# Editing a nanobody against a DUF2185 protein

The target was a DUF2185 domain-containing protein from the Terrabacteria group.

Target sequence: MEINKEWKFNDVENTAVFTTMQVINEDMPILYVSHDEEDGAWQFHHGENINIEDAMIVSLAHMVYLDGTLTQLVDLPLGWIATRKSINDSWKKERK

Starting nanobody, numbered sequentially along the chain: EVQLLESGGGLVQPGGSLRLSCAASGRAFIFFRLAWFRQAPGKERELVSEIFVNGNENYADSVKGRFTISRDNSKNTLYLQMNSLKPEDTAVYYCNARFNLGDWTLEYWGQGTLVTVSS

Structure prediction before any mutation:
């Protein structure tokens, strides 16, 4: 496994972040990212039909390993989201 | 499902100290923004302090410098260290946990623990 040699997020590698089992276990693409204003938390998920029952916590590094394009979002401000239609599309950033 | 149970309340003299605990049961304690609220008789419930998943802390102005919030994720426990207590700190103190995922919000409350500051 080849890991990015330089960590780009301000949050440390083992920061707890939210995702879904669809992303982790079912290889669904990450299509929605939020950097939540209230608590500074990051969420990464497949975008639609999100159920709380499927929520998972993993490390931020785990998410970056799964999808290196997440490093394009290191500057995403608190209270903002980033969405895309597919892994081949650009992130659309907007205030939540 | 998350259940929250506060403890550590009691009667204390002005200038004294208390440490409140809130034990959480259920999954996913580390997902939650945790908070202490209080409600004095005849008053509205007010935020005392909160601690976020990323470790950031906020305090009401009336308790800054006197109260310290902390969490121990290995014990699923939230704490409030209360020093230099004043009669106006008398209230029922509630533990609160909130988790947002997308547009979905989970929020849980404990049943409260009474703190009385009186000479």

All structures and effects on binding described here were predicted by computer, and none was measured.

## The CDR3 loop

The first variant carried N100->I in the nanobody's CDR3. The starting design had no reliable placement on the target, so N100 had no assignable contacts. Predicted affinity stayed about level. The variant could not be placed either, and the starting design remained the parent sequence, the one on which edits were made.

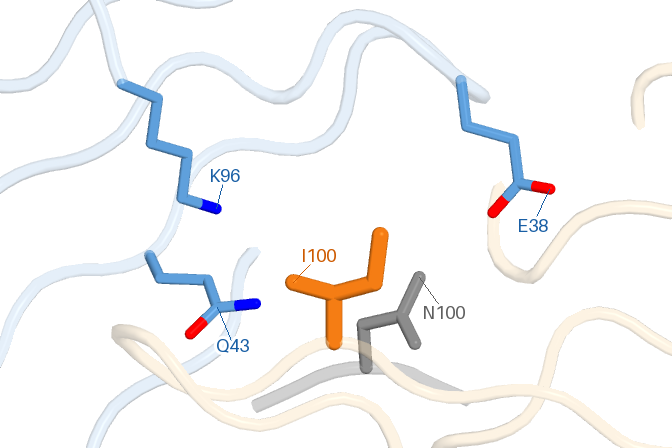
N100->I is shown near target E38, Q43 and K96, with the old side chain in gray, the new one in orange and target residues in blue. These views use one predicted model apiece and draw its polar contacts as dashes; the text follows the consensus of the predictions, so the two can differ.

Next came L101->F, at a neighboring leucine that likewise had no defined partners. The result was a large predicted gain, and this variant became the parent sequence. The nanobody now settled into a definite position, with F101 against target F18, T19, T20, H45, I50, N51, I52 and A55. A flat, rigid ring probably filled this partly hydrophobic pocket better than leucine could.

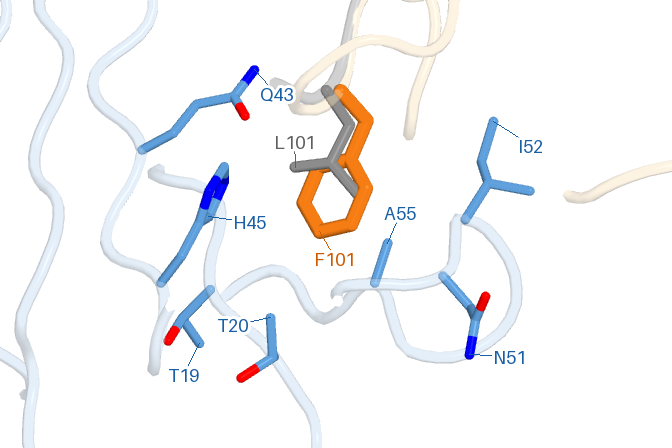
L101->F is shown among target T19, T20, Q43, H45, N51, I52 and A55.

## CDR1 and CDR3 along target residues 50 to 57

I30->Y/G102->V/W104->Y altered two loops. In CDR1, I30 had rested on target I57. In CDR3, the G102 backbone had hydrogen-bonded to target Q43, while W104 had bonded to the backbone of target I50 and leaned on I52. The modelled interface was about as good as before, and the edits were dropped. The new residues preserved those interactions, with V102 also reaching target H45 and I50, and Y104 reaching N51. Losses elsewhere may have offset this, including F101's contact with target T19 and T20.

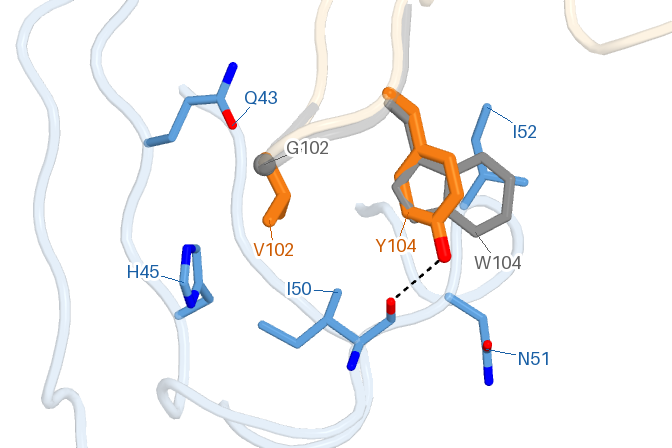
W104->Y/G102->V is shown with target Q43, H45, I50, N51 and I52.

F31->V replaced a CDR1 ring that had lain across target F18, A55, M56 and I57. Predicted affinity fell sharply. Valine reached only F18 and I57, and binder F101 traded target T19 for Q43. With the surrounding loops as they then stood, the small side chain apparently covered too little of this hydrophobic patch.

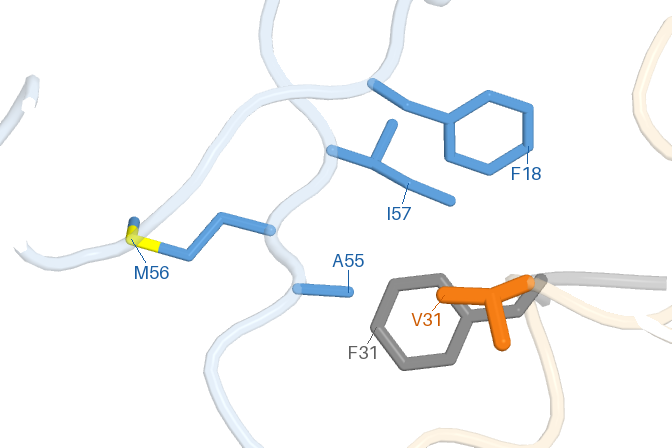
F31->V is shown beside target F18, A55, M56 and I57.

G102->A added a methyl group to the glycine whose backbone bonded to target Q43. There was no clear predicted gain or loss, so the parent sequence stood. Alanine kept the bond and touched target I50, while F101 slipped away from target H45, perhaps an even exchange.

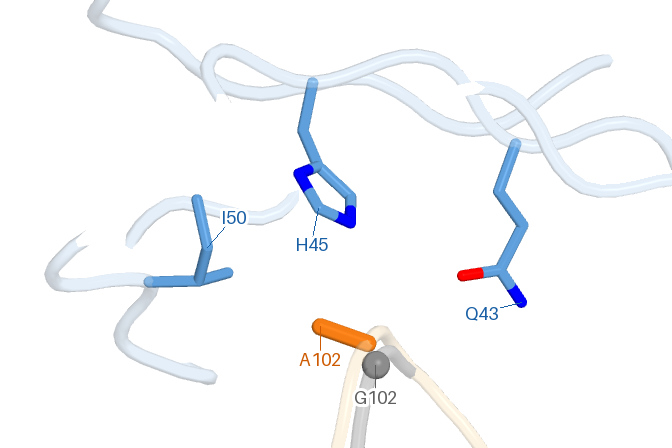
G102->A is shown with target Q43, H45 and I50.

F31->L/F99->L/W104->Q exchanged three aromatic residues. F31 had covered target F18 and A55 through I57, F99 had met target F18, I52 and A55, and W104 had engaged target I50 and I52. Predicted affinity hardly moved, and the variant was set aside. L31 kept the ring's partners, L99 lost A55, and Q104 hydrogen-bonded to the backbones of I50 and I52. None of these positions seemed to require a ring.

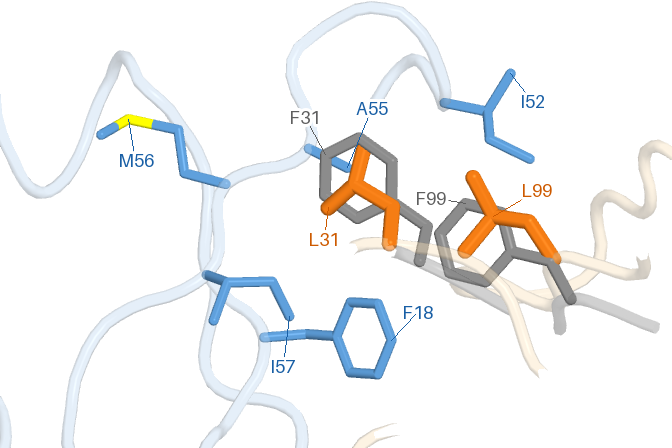
F31->L/F99->L is shown against target F18, I52, A55, M56 and I57.

G102->A/W104->Q paired two earlier edits, at the glycine bonded to target Q43 and the tryptophan beside target I50 and I52. The modelled interface improved, and both edits entered the parent sequence. A102 touched I50, Q104 bonded to the backbones of I50 and I52, and the intervening D103 formed a salt bridge with target K96, although N100 lost its bond to target E38. Since the alanine alone had made little difference, the benefit probably came from glutamine or from the way the pair positioned the loop.

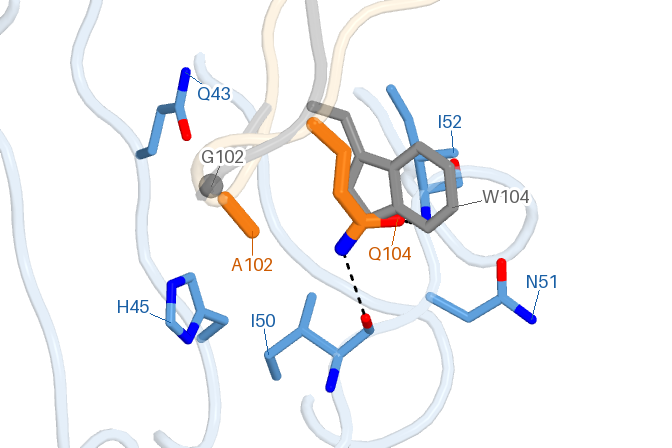
W104->Q/G102->A is shown alongside target Q43, H45, I50, N51 and I52.

## The pocket and the charged residues around it

F52->V/A102->S/D103->Y brought in CDR2, where binder F52 had lain against target E38 and D39. A102 had contacted target Q43 and I50, and D103 had paired with target K96. This was a predicted loss. V52 only grazed D39, and Y103 lay against target Y32 and K96 with no charge to offer. S102 added hydrogen bonds to target H45 and K96, but these apparently did not make up for the missing salt bridge and CDR2 contacts.

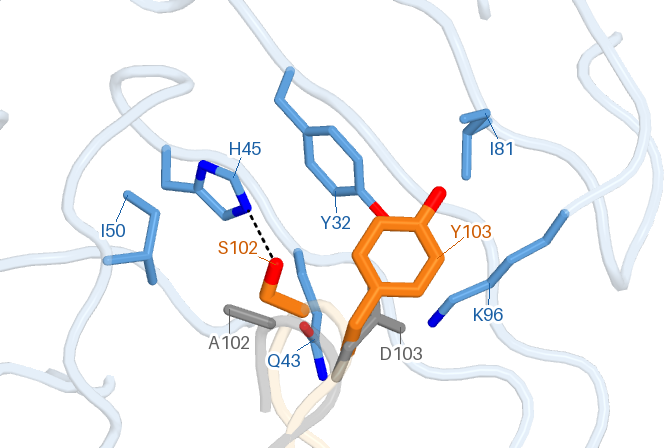
A102->S/D103->Y is shown with target Y32, Q43, H45, I50, I81 and K96.

F101->W enlarged the ring seated among target F18, T19, T20, Q43, I50, I52 and A55. The modelled interface deteriorated badly. Tryptophan picked up H45 and N51 but lost F18 and T19. The D103 salt bridge and the bond from Q104 to target I50 also disappeared, suggesting that the larger ring sat differently in the pocket and displaced the loop around it.

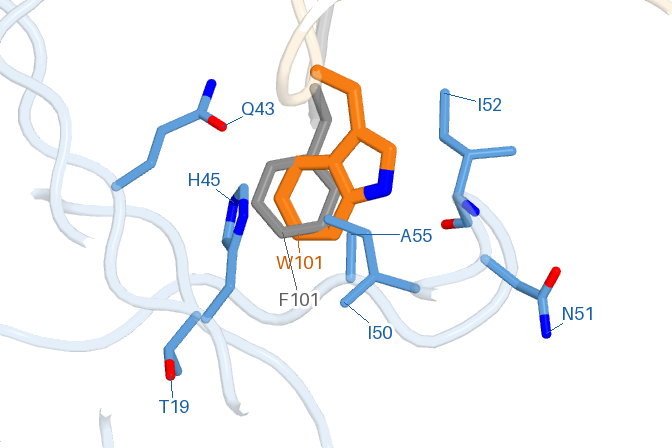
F101->W is shown among target T19, Q43, H45, I50, N51, I52 and A55.

F31->W/R98->N changed the ring lying on target F18, A55, M56 and I57, together with a CDR3 arginine paired with target E38. Predicted affinity fell. W31 kept the same partners, but N98 made no lasting contact and binder I30 left target I57. The broken salt bridge was a plausible cause, though crowding by tryptophan could also have contributed.

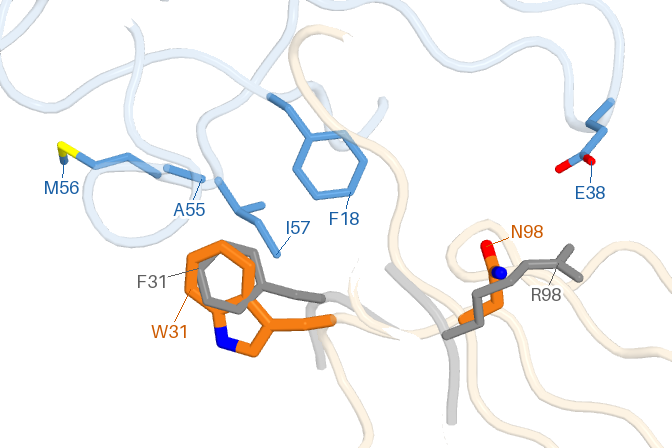
F31->W/R98->N is shown with target F18, E38, A55, M56 and I57.

## Around the target's short helix and F18

R27->K/L106->I made two conservative edits. R27 in CDR1 had only brushed target I52, E53 and A55, and L106 in CDR3 had rested on I52. Predicted affinity was essentially unchanged, and neither edit was kept. I106 still met I52, while K27 had no persistent partner and Q104 lost its bond to the I52 backbone. Those lost contacts seemed to matter little in this parent sequence.

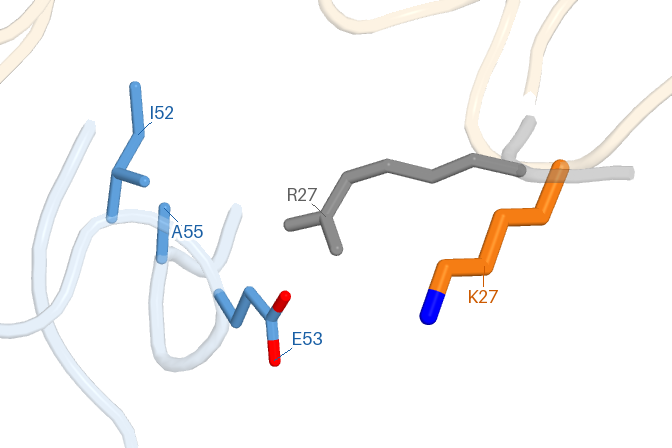
R27->K is shown near target I52, E53 and A55.

F52->N/F99->R put polar residues where F52 had touched target E38 and D39 and where F99 had touched target F18, I52 and A55. The modelled interface deteriorated. R99 stayed against F18 and formed a salt bridge with D39, but gave up I52 and A55. N52 had no stable contact, N54 lost its bond to the target D39 backbone, and F101 lost target F18. The new charge pair probably could not repay the lost packing.

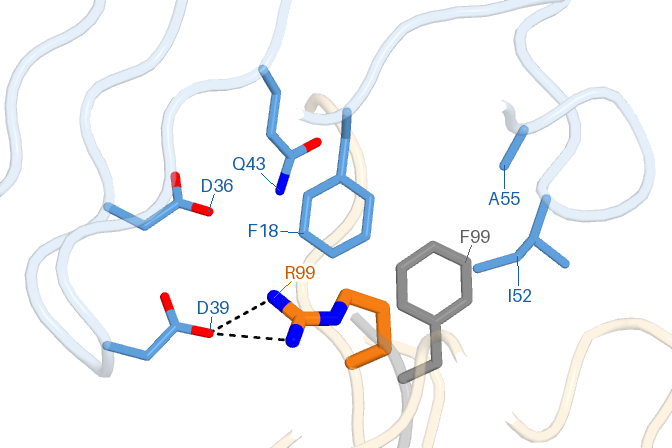
F99->R is shown with target F18, D36, D39, Q43, I52 and A55.

F31->V/F99->L/L106->D revisited three hydrophobic residues: F31 on target F18 and A55 through I57, F99 on target F18, I52 and A55, and L106 on target I52. Predicted affinity rose, and all three edits joined the parent sequence. V31 only skimmed its patch, L99 held F18 and I52, and D106 touched I52 while sitting near the like charge of target E53.

Those contacts did not explain the gain, especially as F31->V alone had been so costly. Elsewhere, however, R27 gained a hydrogen bond to the backbone of target A55, and binder V53 reached target I57. The edits together may have let neighboring loops settle closer, but no single one could be credited.

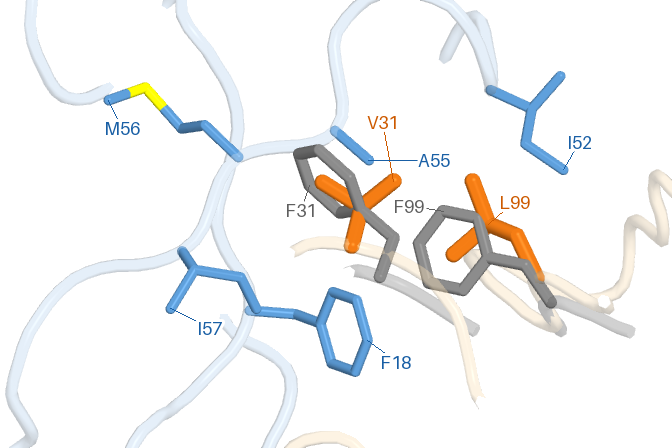
F31->V/F99->L is shown against target F18, I52, A55, M56 and I57.

Q104->L replaced the glutamine that bonded to the target I50 backbone and leaned on I52. A large predicted loss followed. Leucine touched target N51 and I52, but its side chain could not form the bond, and R27 lost its bonds to the target backbone at I52, E53 and A55. Tryptophan, tyrosine and glutamine had all bonded to I50 from position 104, so a hydrogen-bond donor was probably what this spot needed.

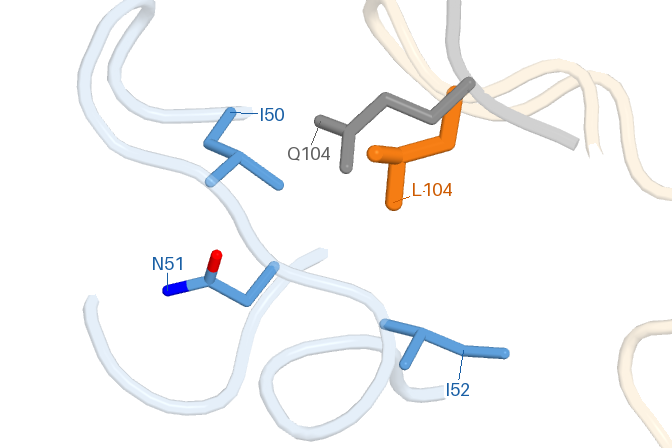
Q104->L is shown beside target I50, N51 and I52.

## The pocket and its flanking loops

R27->K/F101->N changed residues in two loops. R27 by now bonded to the backbones of target I52, E53 and A55 and formed a salt bridge with E53, while F101 occupied the pocket lined by target F18, H45, I50, I52 and their neighbors. Predicted affinity dropped steeply, and the nanobody could no longer be placed reliably. A small polar residue in that pocket was the likelier cause, although R27->K had been tolerated only when the arginine was less engaged.

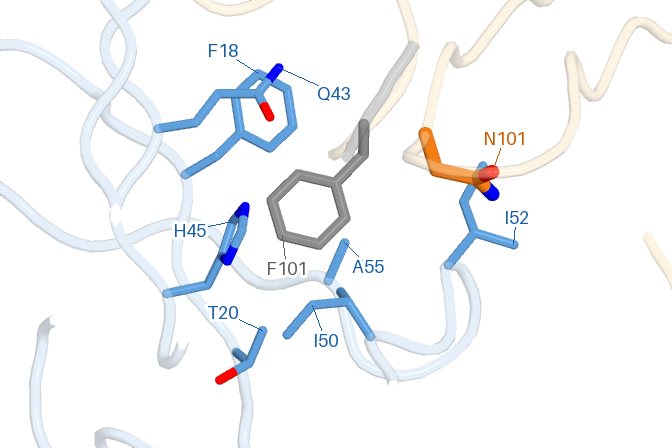
F101->N, with the variant overlaid on the parent sequence's pose, is shown among target F18, T20, Q43, H45, I50, I52 and A55.

R27->Y/I30->W/D103->V replaced the arginine bound around target E53, the isoleucine on target I57 and the aspartate paired with target K96. The modelled interface deteriorated severely. Neither Y27 nor V103 held a steady contact, and W30 scarcely reached I57. Losing salt bridges in both loops, along with the arginine's hydrogen bonds, probably accounted for much of the damage.

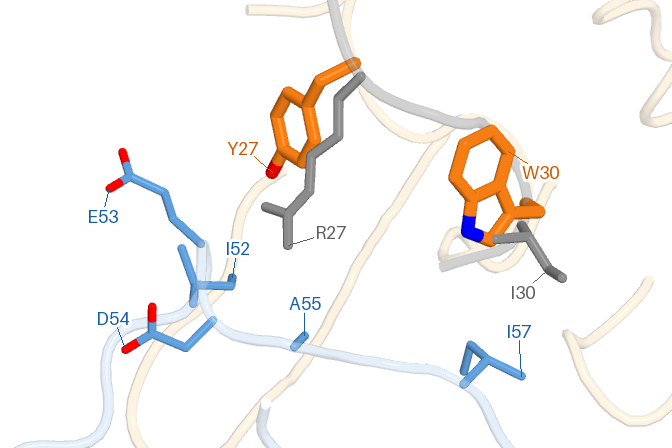
R27->Y/I30->W is shown with target I52, E53, D54, A55 and I57.

F52->P/V53->I/F101->M edited CDR2, where F52 touched target D39 and V53 touched target F18 and I57, along with the ring in the pocket. The predicted loss was large. I53 kept its partners, but P52 made no lasting contact and N54 shifted its hydrogen bond from target D39 to A16. M101 remained in the pocket without reaching target F18 or T20. Flexible methionine may have filled the space poorly, and proline may have reshaped CDR2.

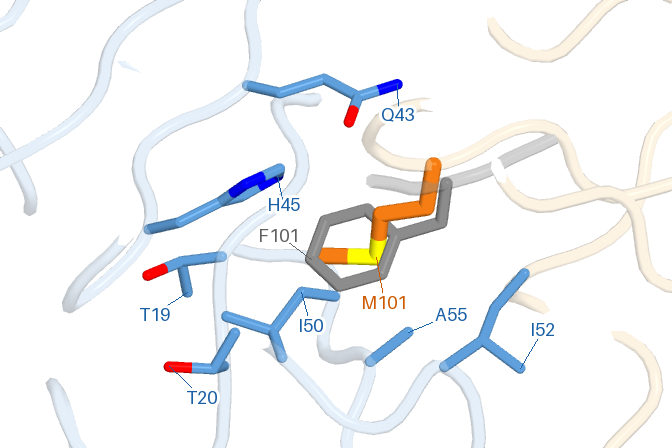
F101->M is shown among target T19, T20, Q43, H45, I50, I52 and A55.

F52->A/F101->N/D106->Y changed the ring on target D39, the ring in the pocket and the aspartate beside target I52 and E53. Predicted affinity fell a long way. No dependable binding position emerged, so there were no new contacts to read. Both variants carrying F101->N had ended this way, which pointed to that edit without isolating it.

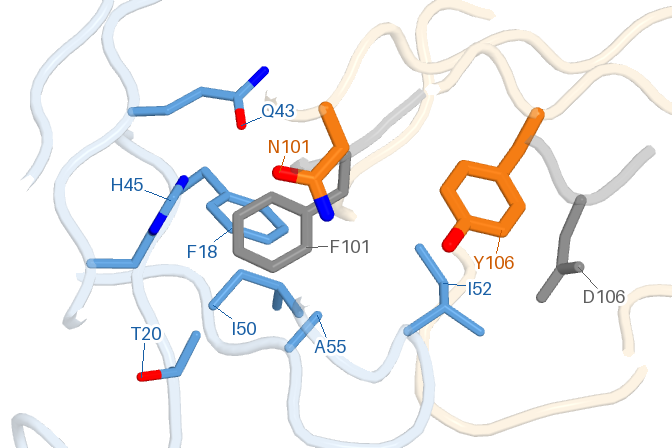
F101->N/D106->Y, overlaid on the parent sequence's pose, is shown with target F18, T20, Q43, H45, I50, I52 and A55.

R27->P/F101->I/D103->W altered the pocket residue and the salt-bridge partners of target E53 and K96. The outcome was a heavy predicted loss. P27 touched E53 without the arginine's polar bonds, I101 reached only target F18 and I50, and W103 lay against target I81 and K96. A102 also lost its backbone bond to target Q43. The new nonpolar contacts seemed a poor substitute for a filled pocket and paired charges.

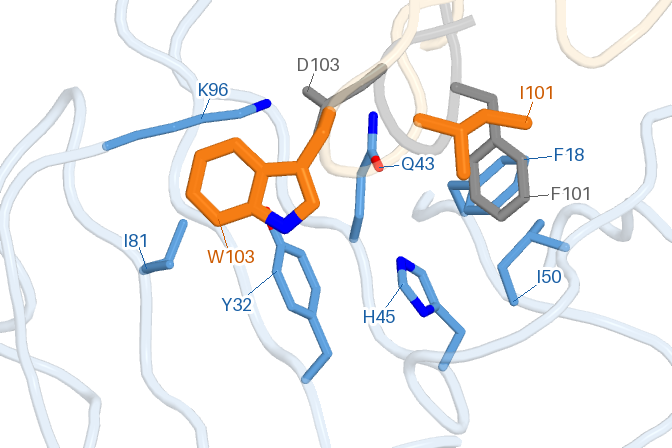
F101->I/D103->W is shown with target F18, Y32, Q43, H45, I50, I81 and K96.

## The whole interface

The best design carried F31->V/F99->L/L101->F/G102->A/W104->Q/L106->D. It had a confidently modelled interface and represented a large predicted gain over the starting nanobody.

Final sequence: EVQLLESGGGLVQPGGSLRLSCAASGRAFIVFRLAWFRQAPGKERELVSEIFVNGNENYADSVKGRFTISRDNSKNTLYLQMNSLKPEDTAVYYCNARLNFADQTDEYWGQGTLVTVSS

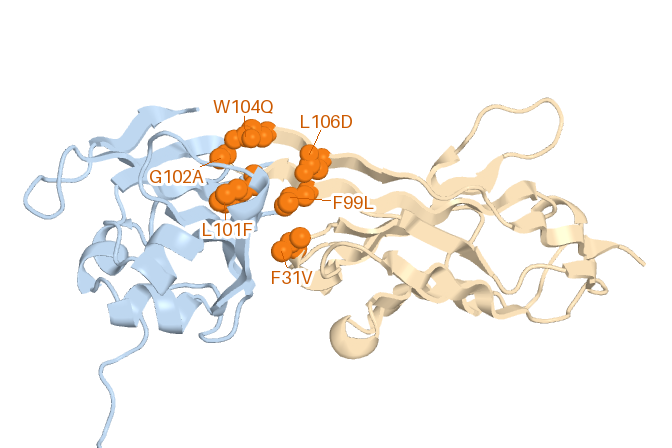
The final complex is shown with the target in pale blue, the nanobody in pale orange and the side chains that differ from the start as orange spheres.

Above all, the predictions favored phenylalanine at binder position 101, in the pocket formed by target F18, T19, T20, Q43, H45, I50, I52 and A55. Leucine and tryptophan were each far poorer there, as were the combinations containing methionine, isoleucine or asparagine. Nearby, the predictions favored a hydrogen-bond donor at 104 for the target I50 backbone, ideally glutamine paired with alanine at 102.

Around that core, the preferred design matched charges: binder R27 with target E53 and the adjacent backbone, R98 with target E38, and D103 with target K96. It also kept hydrophobic side chains at binder positions 30, 53 and 99 over the surface formed by target F18, I52 and I57, and placed binder F52 and N54 against target D39. Support for these choices was less direct, since it came from combined edits or from contacts alone.

The things to avoid, by these predictions, were replacing the ring at 101, putting a purely nonpolar side chain at 104, and trading salt bridges for bulk. Valine at 31 was favored only in a design that also carried L99 and D106, so those three edits were best treated as a set.